Antibody Fv variants against a bacterial acylphosphatase

The target was a bacterial acylphosphatase: MSEIRKRIVFYGRVQGVGFRYTAKYLAQSLQLTGWVKNEWDGTVTMEIQGREPMINKLLVGLNQGHFITIEGMDTEEIPLEKESSFTVR

The starting Fv, numbered sequentially along each chain, was: VH: QVQLVQSGAEVKKPGASVKVSCKASGYNSNGLAIHWVRQAPGQGLEWMGYIMLSVGLTKYAQNFQDRVTMTRDTSISTAYMELSRLRSDDTAVYYCARPPYNPRYTGFYYWGQGTTVTVSS VL: DIVMSQSPSSLSASVGDRVTITCKSSQSLYFSGWDDNLLAWYQQKPGKSPKLLIYWASKRASGVPDRFSGSGSGTDFTLTISSLQPEDFATYYCQQSLSLYTFGQGTKLEIK

All structures and binding effects described here were predicted by computation rather than measured.

The first variant carried heavy-chain Y101→M, replacing a CDR-H3 tyrosine that lay against target Y11 and hydrogen-bonded to target Y11 and D74. Predicted binding was essentially unchanged, so the starting Fv remained the reference, the best design so far. Methionine kept only the packing, suggesting that the hydrogen bonds added little.

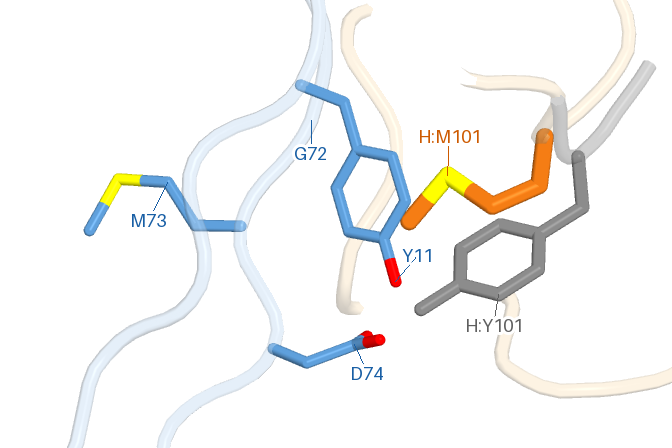
Heavy-chain Y101→M, with the old side chain gray, the new one orange, and target residues including Y11 and D74 blue. Dashes in these pictures mark polar contacts in a single prediction; the description keeps to bonds found in a majority of the models.

Heavy-chain K59→Q + light-chain L98→Y replaced a lysine that touched target N63 and bonded to the target I68 backbone, and a leucine that grazed target R13. The pair was predicted to be harmful and was dropped. Glutamine bonded to the target N63 backbone, while tyrosine engaged target R13. Those gains may not have covered the loss of the lysine's contacts.

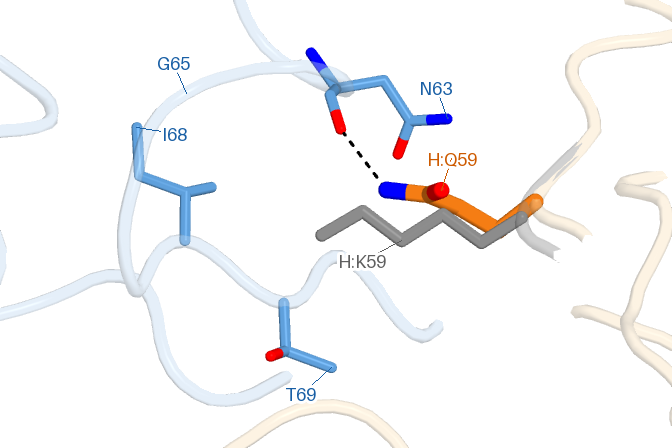
Heavy-chain K59→Q beside target N63, G65, I68 and T69.

Heavy-chain N102→K altered a CDR-H3 residue that only brushed target Y11. Predicted binding was improved, and this variant became the reference. Lysine made the same marginal contact, so the contacts did not explain the gain.

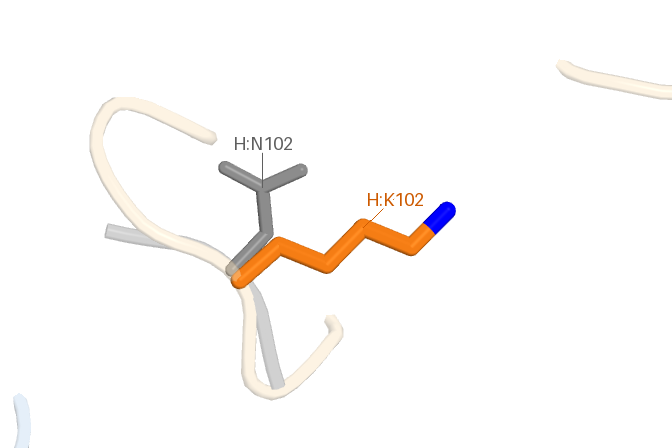
Heavy-chain N102→K, with no target residue near enough to draw.

In light-chain F31→I + S97→G, the original phenylalanine rested on target R13 and V17, and the serine's backbone bonded to target R13. The swaps were expected to hurt and were not kept. Isoleucine no longer reached target V17, and the backbone bond disappeared with glycine. Either a smaller packing surface or a looser CDR-L3 could have been responsible.

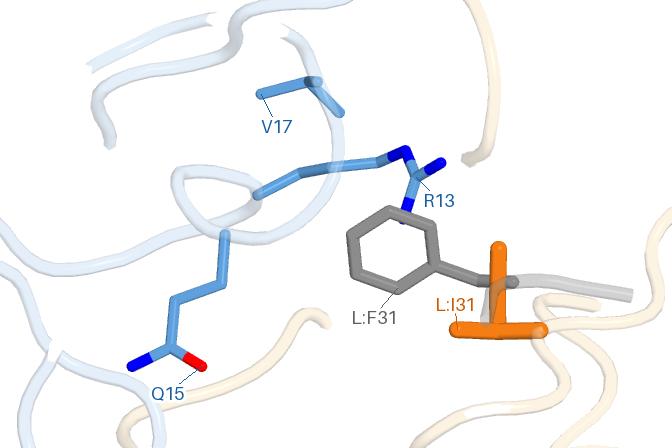
Light-chain F31→I near target R13, Q15 and V17.

Heavy-chain H35→F + light-chain F31→Y changed the same phenylalanine along with a histidine that hydrogen-bonded to target E71. Predicted binding improved, and both swaps entered the reference. Heavy-chain F35 packed against target E71, while light-chain Y31 stayed on target R13 and added hydrogen bonds to the backbone of target V14 and Q15. A hydroxyl plausibly suited this loop's polar backbone, although neither swap was tested alone.

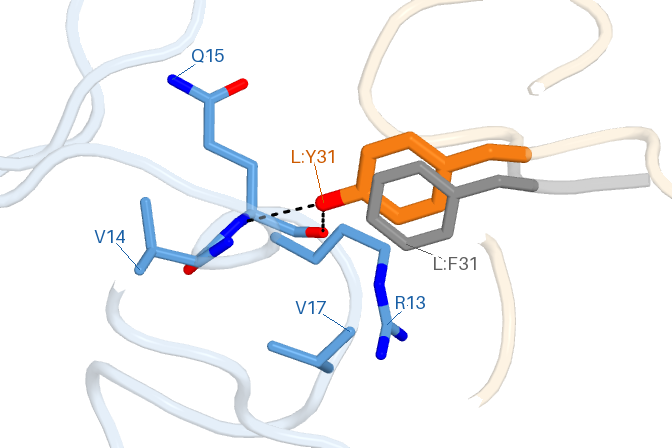
Light-chain F31→Y with target R13, V14, Q15 and V17.

Light-chain Y31→F + G33→L + L98→M + S99→D changed that tyrosine, a glycine near target Q15, the leucine near target R13, and a serine with no stable contact. Predicted binding was greatly reduced, and the reference stood. The new leucine, methionine and aspartate contacted target Q15, R13 and H66, respectively, but phenylalanine could not bond to the loop backbone. The missing hydroxyl was one plausible cause among four swaps.

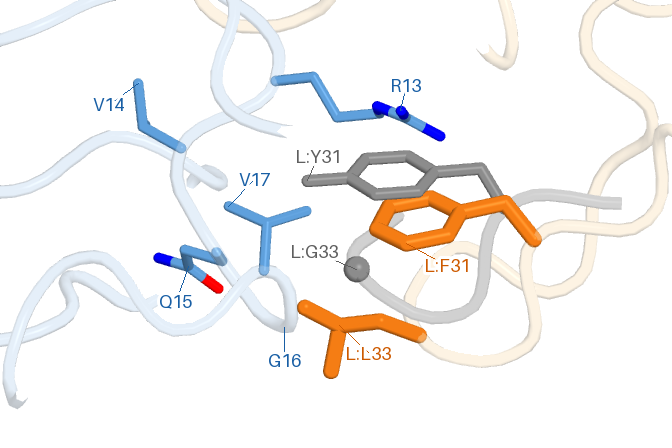
Light-chain Y31→F + G33→L along target R13 to V17.

Heavy-chain V55→L + P103→T came together with light-chain Y31→V + L100→H. In that order, the old residues touched target M73, D41, the R13 to Q15 loop and, faintly, R13. The set was predicted to be very harmful and was discarded. Heavy-chain L55 additionally reached target L59, but the other three new residues made little or no contact. Losing the tyrosine and proline rings probably loosened the hold on two target loops.

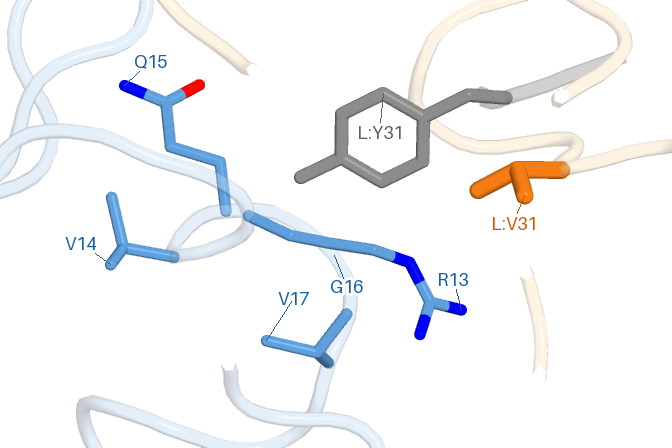
Light-chain Y31→V facing target R13 to V17.

Heavy-chain L32→V + A33→N changed CDR-H1, where leucine skimmed target E71 and G72, and alanine sat against target E71 with a backbone-to-backbone hydrogen bond. This pair was expected to hurt badly and was left out. Valine remained peripheral. Asparagine bonded to the backbone of target I70 and E71, but the original backbone pairing vanished, as did heavy-chain F35's packing on target E71. The larger residue may have disturbed the fit against this strand.

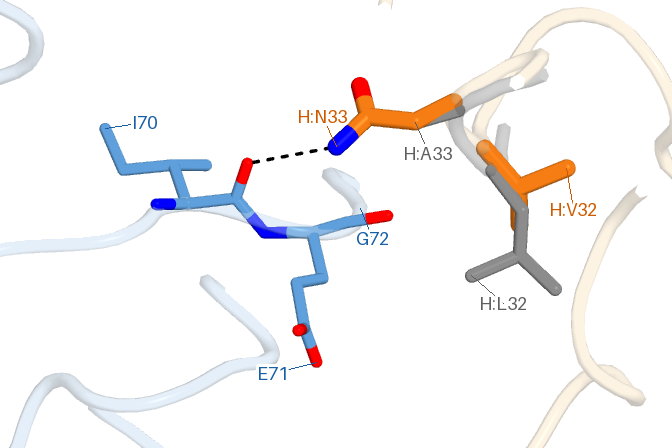
Heavy-chain L32→V + A33→N beside target I70, E71 and G72.

Heavy-chain Y101→G + light-chain S99→L replaced the tyrosine on target Y11 and D74 and the serine that lacked a steady partner. With predicted binding about unchanged, the reference was retained. Glycine scarcely reached target Y11, while leucine settled against target H66. Either the tyrosine was dispensable or new contacts offset its loss.

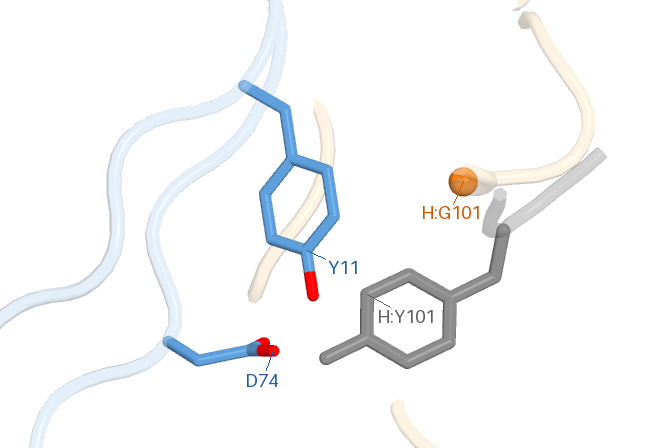
Heavy-chain Y101→G with target Y11 and D74.

Heavy-chain A33→N was then made alone, replacing the alanine paired with target E71. Predicted binding was sharply reduced, so alanine stayed. Asparagine again bonded to the backbone of target I70 and E71 at the expense of the backbone pairing. In these surroundings, side-chain bonds seemed a poor substitute.

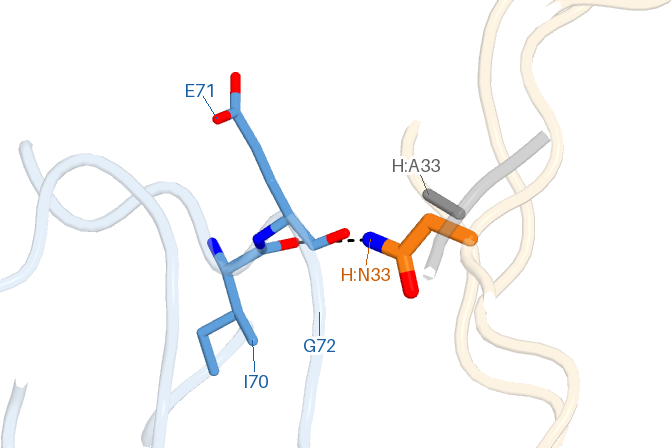
Heavy-chain A33→N against target I70, E71 and G72.

Heavy-chain A33→N + F35→H + P99→V was combined with light-chain G33→A. The alanine and phenylalanine had both touched target E71, the proline had no lasting contact, and the glycine grazed target Q15. The combination was predicted to be helpful and became the reference.

This time heavy-chain N33 made its side-chain bonds and also kept the backbone pairing. Heavy-chain H35 regained its hydrogen bond to target E71, heavy-chain V99 packed against that glutamate, and light-chain A33 met target Q15. The smaller, polar histidine or the replacement of proline may have let asparagine sit properly, though no single swap could be credited.

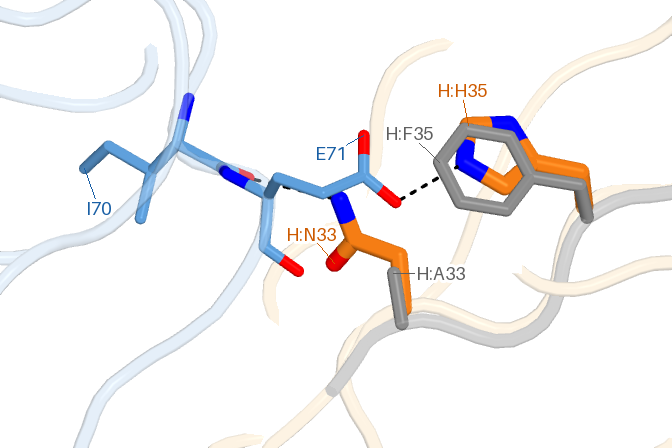
Heavy-chain A33→N + F35→H with target I70 and E71.

Heavy-chain M52→I exchanged a CDR-H2 methionine lying across target I70, G72 and M73. The swap was predicted to be harmless but offered no clear gain and was not adopted. Isoleucine still covered target I70 and M73, which apparently accepted either hydrophobic shape.

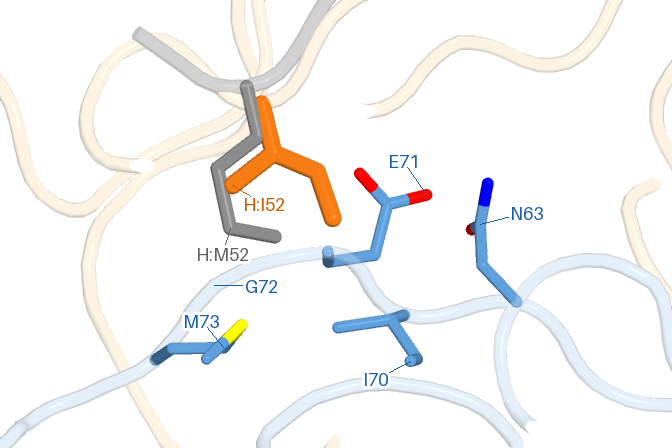
Heavy-chain M52→I near target N63 and I70 to M73.

Light-chain Y31→D put an acid in place of the tyrosine that lay on target R13 and bonded to the backbone of target V14 and Q15. Predicted binding was greatly reduced, and tyrosine was kept. Aspartate formed a salt bridge with target R13 but lost the packing and both backbone bonds. Charge pairing, which costs both partners some hydration, seemed unable to replace them.

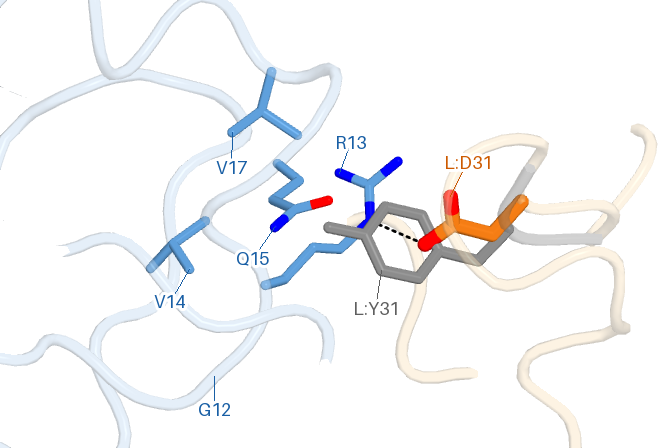
Light-chain Y31→D among target R13, V14, Q15 and V17.

Heavy-chain N28→Y + L32→P + P103→T + T106→V spanned two loops. The asparagine brushed target D74 and the leucine target E71 and G72, while the proline pressed on target Y11, D41 and T43 and the threonine on target R13. The variant was expected to hurt and was set aside. Neither new CDR-H3 residue held a contact, and heavy-chain G31 lost its backbone bond to target M73, perhaps through strain from the adjacent new proline. A salt bridge gained between heavy-chain K102 and target D74 apparently did not compensate.

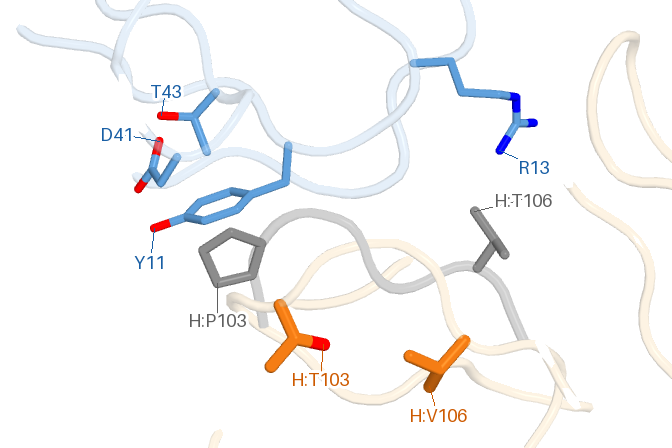
Heavy-chain P103→T + T106→V with target Y11, R13, D41 and T43.

Light-chain L38→Q replaced a leucine flanking target R13. Predicted binding was effectively unchanged, and the reference kept leucine. Glutamine preserved the packing and added a hydrogen bond to the arginine, which may only have repaid the cost of removing water from its amide.

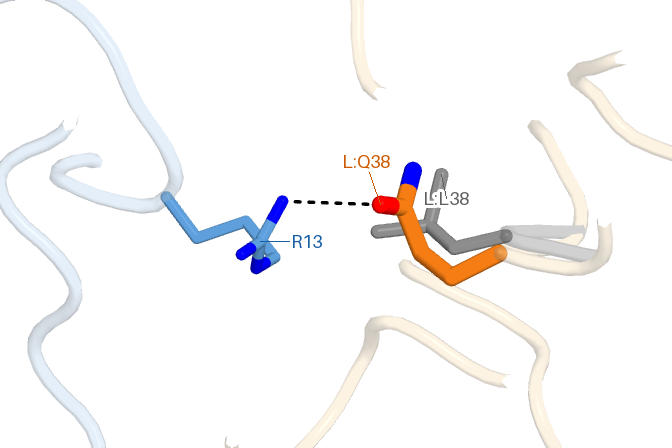
Light-chain L38→Q next to target R13.

Light-chain Y31→W substituted a larger aromatic for the tyrosine spanning target R13 to Q15. It was predicted to be very harmful and was not carried forward. Tryptophan lay against target R13, Q15 and V17 but made neither backbone bond, and heavy-chain R104 lost contacts with target W40 and D41. Extra surface apparently counted for less than a well-placed hydroxyl.

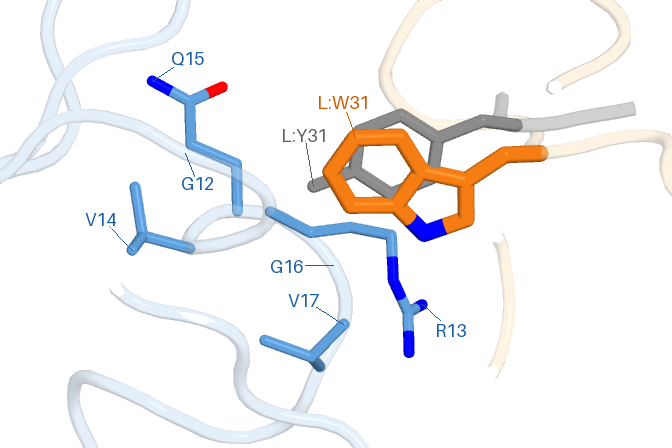
Light-chain Y31→W along target G12 to V17.

The best design carried heavy-chain A33→N + P99→V + N102→K and light-chain F31→Y + G33→A, and its predicted binding was greatly improved over the start.

Its sequence was: VH: QVQLVQSGAEVKKPGASVKVSCKASGYNSNGLNIHWVRQAPGQGLEWMGYIMLSVGLTKYAQNFQDRVTMTRDTSISTAYMELSRLRSDDTAVYYCARVPYKPRYTGFYYWGQGTTVTVSS VL: DIVMSQSPSSLSASVGDRVTITCKSSQSLYYSAWDDNLLAWYQQKPGKSPKLLIYWASKRASGVPDRFSGSGSGTDFTLTISSLQPEDFATYYCQQSLSLYTFGQGTKLEIK

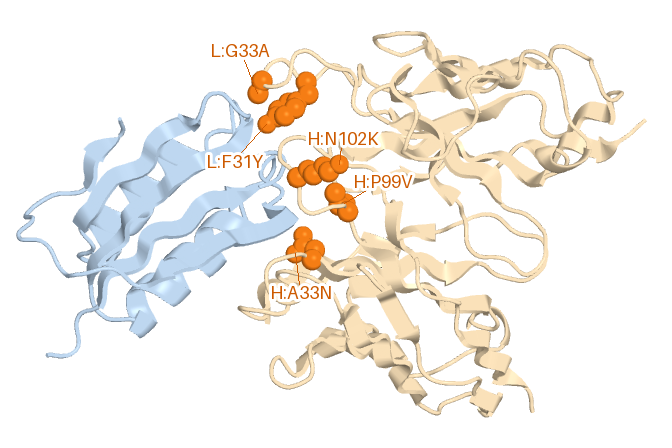
The final complex, with the target pale blue, the Fv pale orange, and side chains that differ from the start as orange spheres.

The predictions favored a binder that satisfied the target's backbone in two places. At the target's R13 to Q15 loop, they preferred light-chain Y31, with its ring on the arginine and its hydroxyl at the backbone. Along the target's I70 to M73 strand, they favored intact backbone pairing from heavy-chain positions 31 and 33. Heavy-chain N33 was favored only in the combination that included heavy-chain H35 and V99, a hydrogen-bond donor and a small hydrophobe around target E71. Heavy-chain K102 was also preferred, for no evident structural reason.

Predicted binding tolerated another hydrophobe at heavy-chain positions 52 and 101, and glutamine at light-chain position 38. The clearest things to avoid were replacing light-chain Y31, even for a salt bridge or a larger ring, and introducing heavy-chain N33 alongside heavy-chain F35 and P99. Keeping heavy-chain K59 and P103 also looked prudent, although that evidence came only from combined swaps.